Interface mutations in a minibinder against a bacterial nucleotidyltransferase domain-containing protein

The target is a bacterial nucleotidyltransferase domain-containing protein, or possibly one domain of it: MKSQVKGAEKVPKIALDALTQILRHVQPERVILFGSWARGEAGPDSDLDLLVVLPFEGPRHQVAITLLMALADLPVPKDLIVLRPEEWERDKNLPGTVAYPAAHEGVVIYAT

The starting design is an 88-residue minibinder: MELSREERERAREAVEVMREILRELERLGLASKEELAEQWELVAAMSKADERNDAGEKRFVKFLQLYFGRDPSLARLYKRLLELEPEV

The two are predicted to dock like this:
């Protein structure tokens, strides 16, 4: 299993703490940090923007709730996007999708 | 298209859950009096609008995200609130 280490020297601790909790609960194929934290522009009120790619059955919002509850101890606002692998592959290079900014501006903090 | 009766009822239920959350924060001694006063004002405004208020809900959720992990009762209430959102 390999982690993709793109920009890893500057991954904020809060994002690594979030990753640790995510990995305790699910086995994602990919976790991408994006938004202000990925750009090094985050302030105290900035949302932690994460995209999590994993296979799942059932409604997306239930997976998102599970992951939000796993991150409950992180006292920052969180914005989680959950995609299936096929949705990620379909959308990552398609402008206007939620995957596109993460694919082109994000930092991959975990990959298999 | 106009909101259905079910959608209006879900919006009202969401406001009631937000009130429960604020009461629970007070019971637990969490958040400052100033923070709570601001959120009570926000929720009161949302209660008067008989429809979804996306901006107000986002502000409330951003506030709640700082606290919901501090007690299982808050986490349960937050989960209840999330389940009231429309599915996509």
């Amino acid at each position: 299993m390999k982690s993709q280490v793109k920009g890893a020297e500057k991954v904020p601790k809060i994002a690594l703490d979030a990753l640790t909790q995510i990995l305790r609960h699910v086995q994602p194929e990919r976790v991408i940090l994006f938004g202000s934290w990925a750009r090094g522009e985050a302030g105290p009120d900035s949302d932690l923007d994460l995209l999590v790619v994993l296979p799942f059955e059932g409604p997306r919002h239930q997976v998102a709730i599970t992951l939000l509850m796993a991150l409950a101890d992180l006292p920052v606002p969180k914005d989680l996007i959950v995609l299936r692998p096929e949705e990620w592959e379909r959308d990552k290079n398609l402008p206007g999708t939620v995957a596109y900014p993460a694919a082109h501006e994000g930092v991959v903090i975990y990959a298999t | 298209m106009e909101l259905s009766r079910e959608e209006r009822e879900r919006a009202r239920e969401a406001v009631e859950v937000m009130r429960e959350i604020l009461r629970e924060l007070e019971r637990l001694g969490l958040a400052s009096k100033e923070e709570l006063a601001e959120q009570w004002e926000l929720v009161a405004a949302m209660s008067k609008a008989d429809e979804r208020n996306d901006a107000g809900e986002k502000r409330f959720v951003k506030f709640l995200q700082l606290y919901f992990g501090r007690d299982p009762s808050l986490a349960r209430l937050y989960k209840r609130l999330l389940e009231l959102e429309p599915e996509v």

All structures and binding outcomes below are computed rather than measured.

1. The first trial is p.Leu66Arg + p.Glu85Met. Leu66, in binder helix 3, rests against target Val76 and Pro77, while the binder's loop residue Glu85 has no stable partner. The pair yields a looser predicted binder than the start, which remains the incumbent. No reliable bound arrangement emerges. Arginine may suit the nonpolar patch poorly, but this trial cannot separate the mutations.

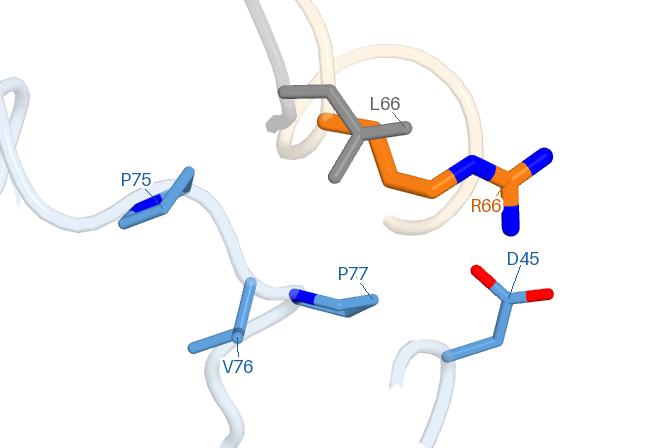
The p.Leu66Arg site, with the old side chain gray, the new one orange, and target Asp45, Pro75, Val76 and Pro77 blue. Throughout, dashed lines are the polar contacts of just the one model drawn; the text follows the consensus of the predictions, so the two can differ.

2. Mutation p.Glu87Asp shortens a binder loop residue lying against target His61. It leaves predicted binding essentially as is, and the incumbent stays. Asp87 only grazes His61. Binder Leu82 gains a backbone hydrogen bond to His61 and replaces binder Phe68 against target Leu68, so gains and losses may cancel.

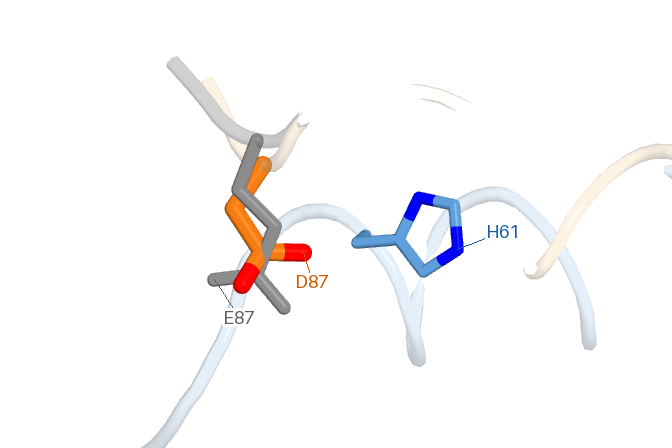
Binder p.Glu87Asp beside target His61.

3. Mutation p.Leu82Ala trims a side chain of binder helix 4 that contacts target Ile65. The computed effect is strongly unfavorable for binding. The variant cannot be placed with confidence, suggesting that leucine provides a hydrophobic anchor that a methyl group cannot.

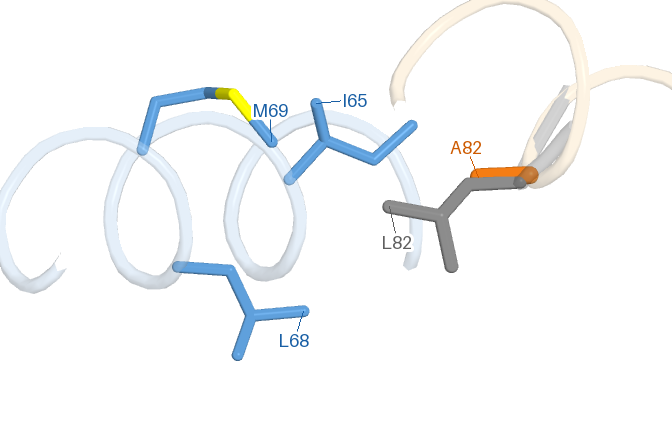
Binder p.Leu82Ala, overlaid on the earlier pose, with target Ile65, Leu68 and Met69.

4. Mutation p.Gln65Ser shortens the residue of binder helix 3 that lies along target Lys78. It presumably makes the binder far inferior to the incumbent. No dependable complex is modelled; serine is also polar, but may lack the necessary reach.

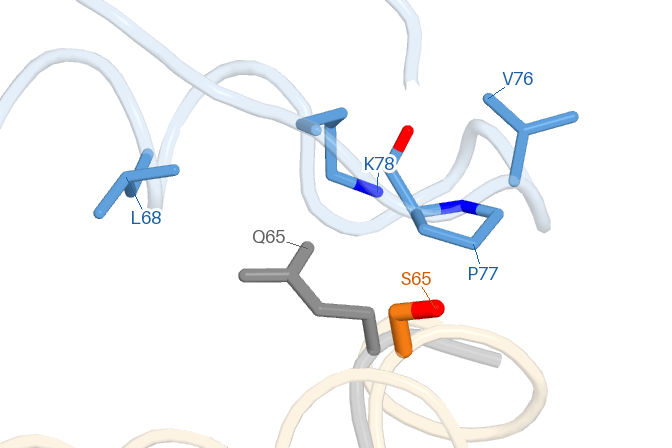
Binder p.Gln65Ser, overlaid on the earlier pose, with target Leu68, Val76, Pro77 and Lys78.

5. Mutation p.Glu87Ile replaces the binder's glutamate beside target His61 with a branched hydrocarbon. Predicted binding is weaker. Ile87 finds no lasting partner, and binder Phe68 loses target Leu68. This loop position may be too exposed for a hydrophobic residue.

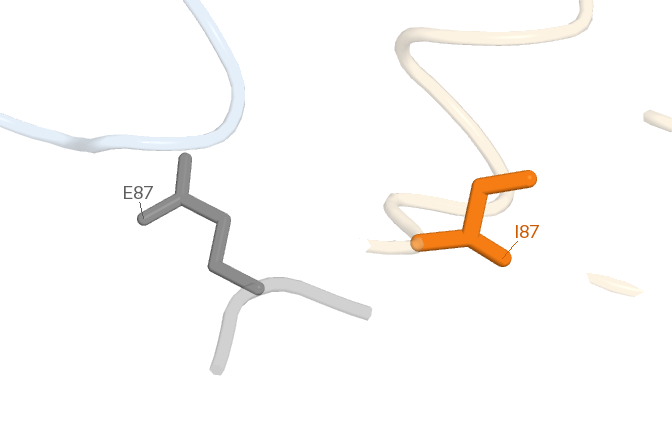
Binder p.Glu87Ile, with the old binder overlaid on the new pose and no target residue nearby.

6. In p.Leu66Val + p.Ala75Lys, the binder changes at the leucine touching target Val76 and Pro77 and the helix 4 alanine touching target Met69. Modelled affinity climbs, and the variant becomes the incumbent. Val66 meets target Pro75, Lys75 meets target Ala72, and target Leu68 passes from binder Phe68 to Leu82. The helices may sit better against the target loop, though neither mutation can be credited alone.

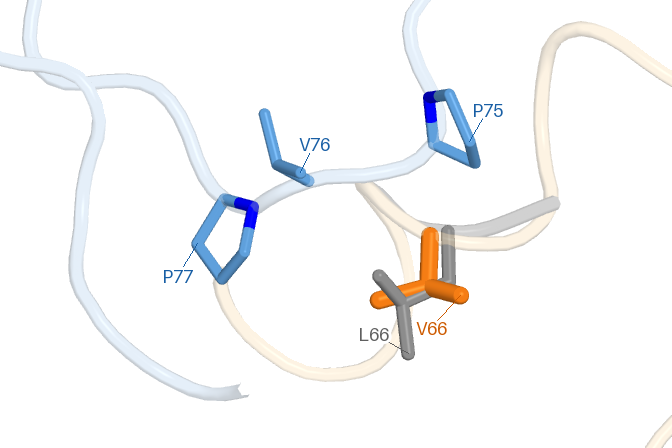
Binder p.Leu66Val beside target Pro75, Val76 and Pro77.

7. Mutation p.Glu87Tyr puts an aromatic ring where the binder now brushes target Pro59 and His61. It yields a looser predicted binder. Like isoleucine, tyrosine makes no persistent contact, and probably adds nonpolar surface without burying it.

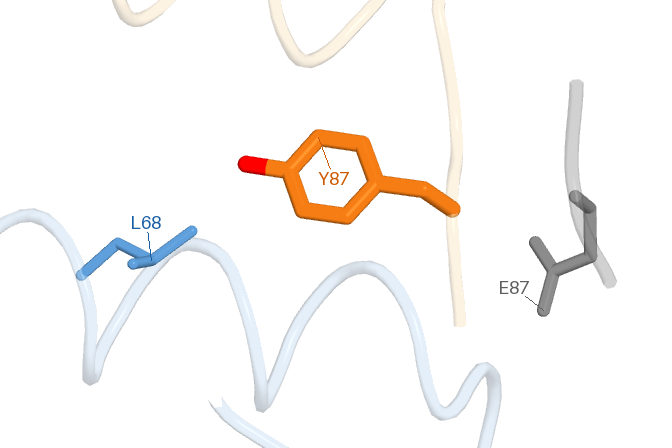
Binder p.Glu87Tyr and target Leu68, with the old binder overlaid on the new pose.

8. Mutation p.Gln65Tyr replaces a binder glutamine that now lies against target Lys78, hydrogen-bonds to its backbone, and also bonds to it through its own backbone. The change greatly weakens predicted binding. The binder's placement becomes uncertain. Together with the serine result, this suggests that both glutamine's dimensions and its amide matter.

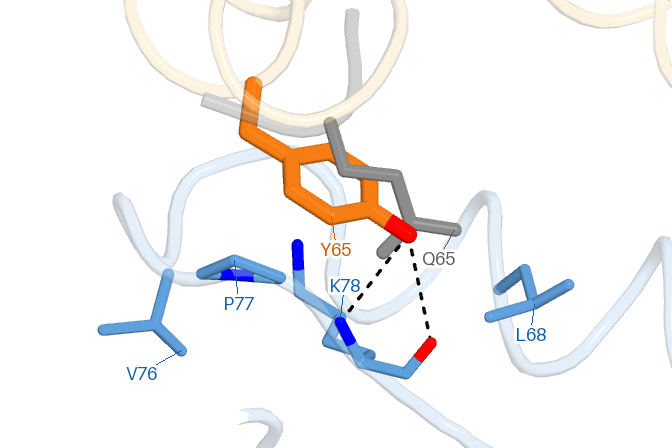
Binder p.Gln65Tyr beside target Leu68, Val76, Pro77 and Lys78.

9. Mutation p.Glu85Met, now alone, removes the charge from a binder loop residue that touches target His61 in the incumbent. The computed effect is strongly favorable, and the mutation is carried forward. The Met85 backbone hydrogen-bonds to His61, binder Val88 settles against target His61 and Leu68, and binder Lys75 trades target Ala72 for a salt bridge with Asp73. The bond from the binder's Gln65 backbone is lost, as is the contact of binder Phe68 with target Met69. Methionine may help indirectly, by reseating the loop. In hindsight, arginine is the likelier liability in trial 1, although the backgrounds differ.

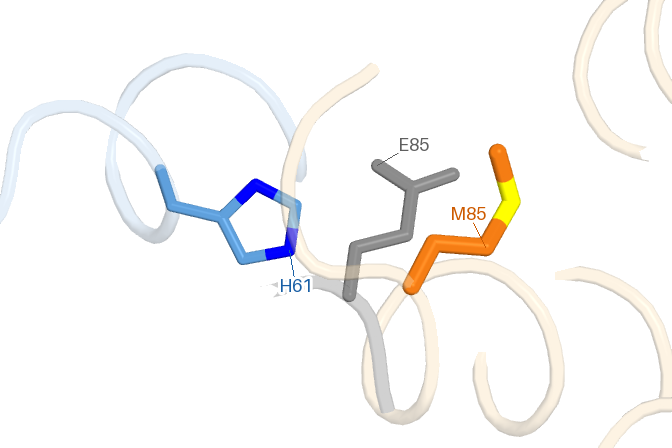
Binder p.Glu85Met beside target His61.

10. Mutation p.Glu51Gly removes a binder loop side chain with no regular target contact. It presumably makes the binder far inferior to the incumbent. Gly51 is equally detached. Binder Val66 and Phe68 gain target Pro75 and Met69 respectively, while the salt bridge to target Asp73 breaks. No local contact explains the result; added loop flexibility is one possibility.

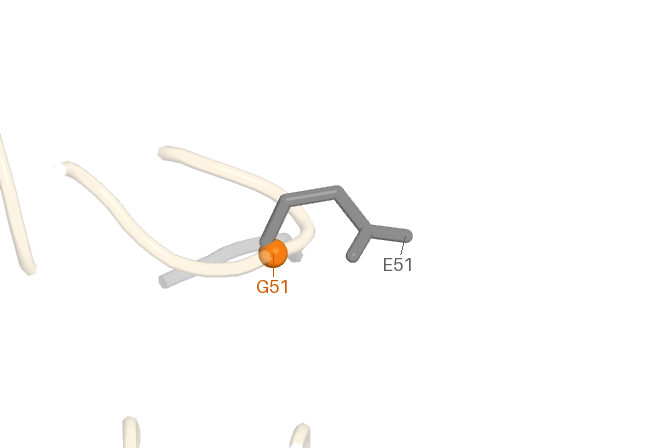
Binder p.Glu51Gly, with no target residue close enough to draw.

11. Mutation p.Glu87Gln neutralizes the binder residue that skims target His61. Predicted binding is about the same, and the incumbent stands. Contacts are unchanged. Since aspartate is also tolerated, but isoleucine and tyrosine are not, polarity seems to matter more here than charge.

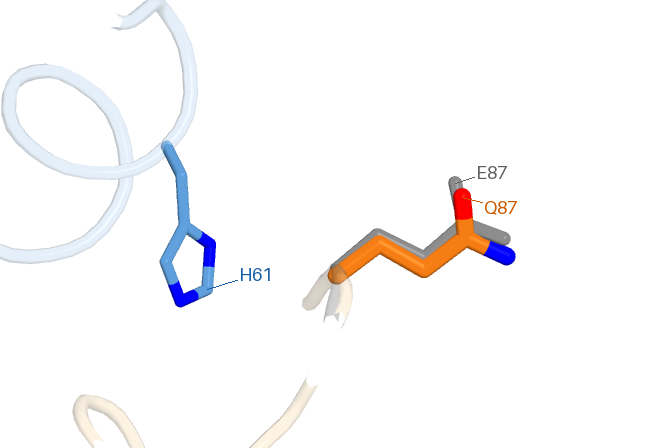
Binder p.Glu87Gln beside target His61.

12. Mutation p.Met85Gln places a polar side chain of similar length where the binder backbone bonds to target His61. Modelled affinity falls sharply. That bond disappears, along with binder Val88's contact with His61 and the salt bridge to target Asp73. New hydrogen bonds from binder Lys62 and Gln65 to target Asp45 and Lys78 do not compensate. With glutamate and glutamine both trailing methionine, hydrophobicity appears more important than mere loss of charge.

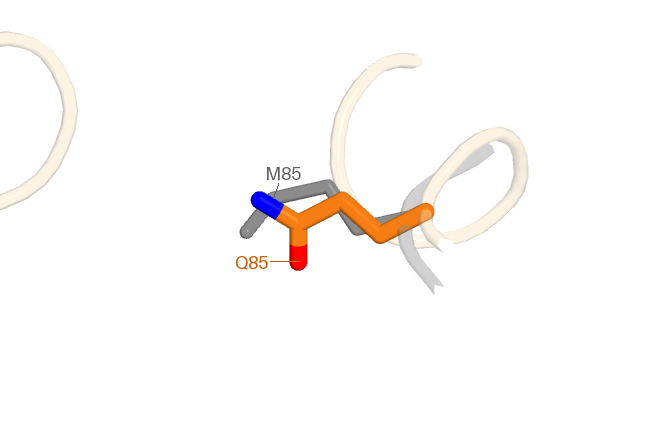
Binder p.Met85Gln, with no target residue close enough to draw.

13. Mutation p.Lys79Trp enlarges a residue of binder helix 4 that rests on target Met69. It yields a much looser predicted binder. Trp79 keeps that contact, and binder Val66 and Phe68 gain target Pro75 and Met69, but the bridge to target Asp73 is lost. The rigid indole may shift the helix where flexible lysine can adapt.

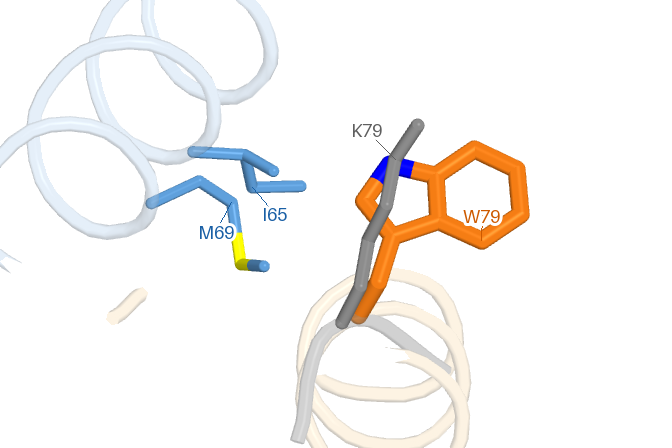
Binder p.Lys79Trp beside target Ile65 and Met69.

14. Mutation p.Tyr78His gives binder helix 4 a smaller ring at another contact with target Met69. It greatly weakens predicted binding. His78 scarcely reaches Met69, binder Leu82 loses target Leu68, and binder Met85 and Val88 release target His61. Although helix 3 gains contacts, tyrosine's broader surface seems necessary to seat helix 4 and the following loop.

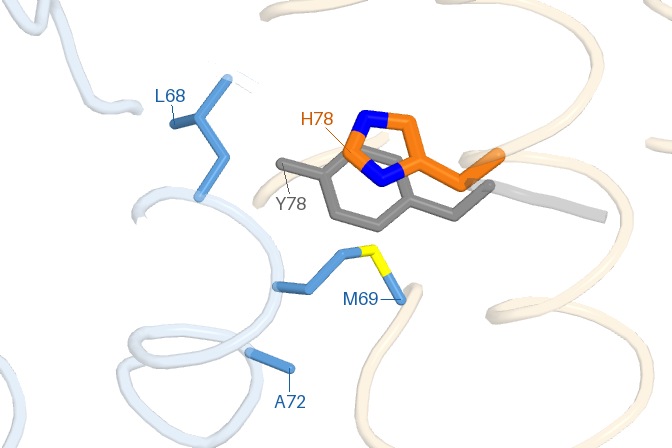
Binder p.Tyr78His beside target Leu68, Met69 and Ala72.

15. Mutation p.Leu82Phe enlarges the binder leucine that nestles against target Ile65 and Leu68 and bonds through its backbone to His61. The computed effect is strongly unfavorable. Phe82 touches all three but loses the hydrogen bond. Binder Met85 and Val88 also leave His61, and the bridge to target Asp73 breaks, despite gains along helix 3. Given the alanine result, this site appears selective for size.

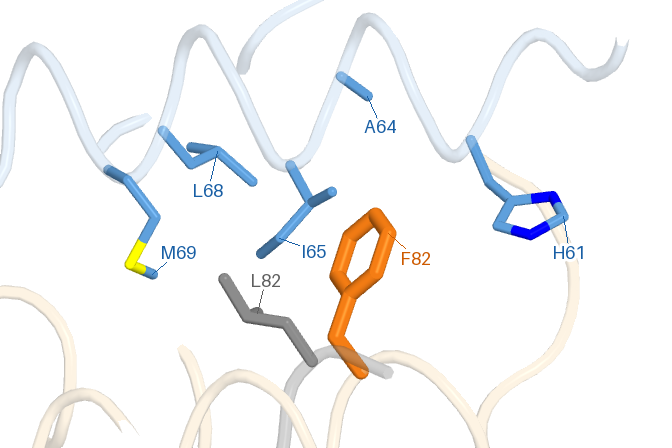
Binder p.Leu82Phe among target His61, Ala64, Ile65, Leu68 and Met69.

16. Mutation p.Phe68Ala removes a ring of binder helix 3 that now leans on target Ala72. It presumably makes the binder superior to the incumbent, which it replaces. Ala68 hardly meets Ala72, but binder Gly69 forms a backbone-to-backbone hydrogen bond with that residue, and binder Lys75 and Tyr78 close against it. Removing the ring probably lets the target loop approach.

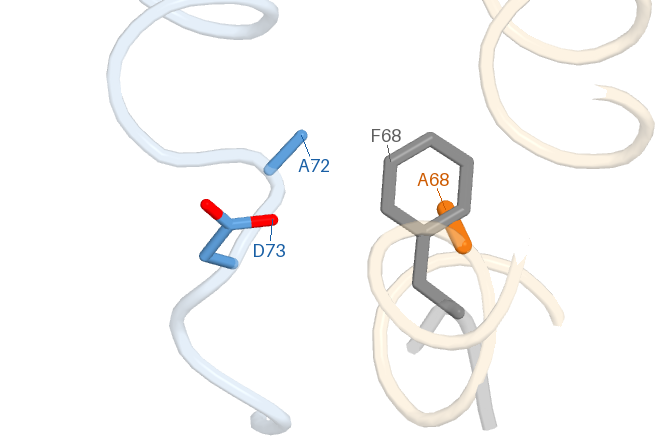
Binder p.Phe68Ala beside target Ala72 and Asp73.

17. Mutation p.Pro86Thr relaxes a binder loop position in marginal contact with target His61. Predicted binding is about the same, so the incumbent stays. Thr86 is just as peripheral, suggesting that proline's rigidity contributes little.

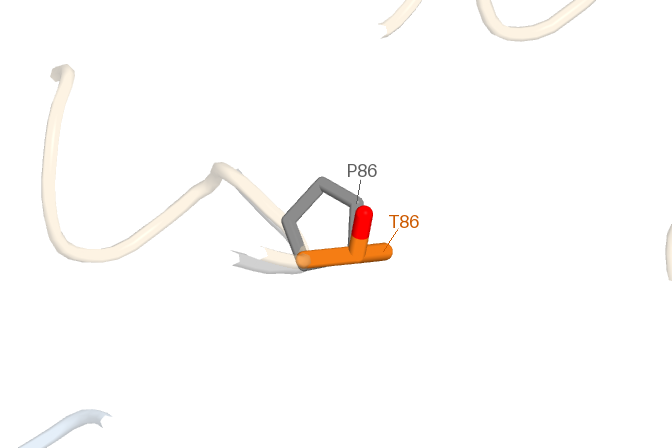
Binder p.Pro86Thr, with no target residue close enough to draw.

The best design overall carries p.Leu66Val + p.Phe68Ala + p.Ala75Lys + p.Glu85Met. Its interface is modelled with confidence, and its predicted binding is far stronger than that of the start. Its sequence is: MELSREERERAREAVEVMREILRELERLGLASKEELAEQWELVAAMSKADERNDAGEKRFVKFLQVYAGRDPSLKRLYKRLLELMPEV

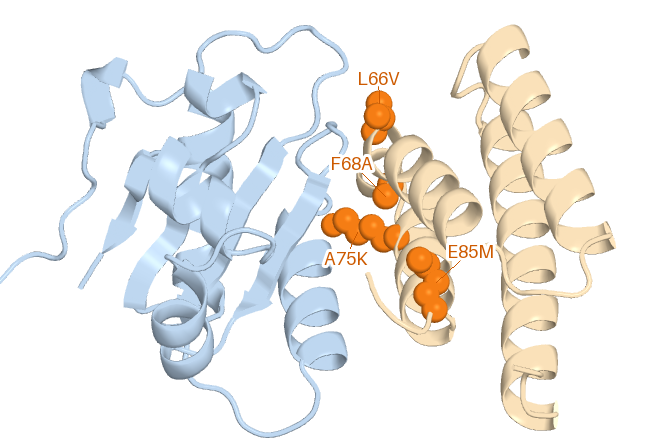
The final complex, with the target pale blue, the binder pale orange and the side chains that differ from the start as orange spheres.

The predictions favor a binder that covers the target helix from His61 to Met69 with nonpolar side chains of closely matched size. Binder Leu82 fits against target Ile65 and Leu68, Tyr78 and flexible Lys79 against Met69, and Val88 against His61, Ala64 and Leu68. Methionine is preferred at binder position 85, whose backbone joins that of Leu82 in bonding to target His61.

Along the target's following loop and strand, they favor a small residue at binder position 68, apparently letting Gly69 bond to target Ala72, and glutamine at 65 to reach the backbone of target Lys78. Binder Val66 covers target Val76 and Pro77, and binder Lys75 pairs with target Asp73, although these two mutations are tested only together. Binder Lys62 bridges target Asp47 and Asp79 but is never varied.

Within the binder, the predictions disfavor markedly smaller or larger residues at 65 and 82, histidine at 78, tryptophan at 79, polar replacements at 85, hydrophobic or aromatic residues at 87, glycine at 51 and probably arginine at 66.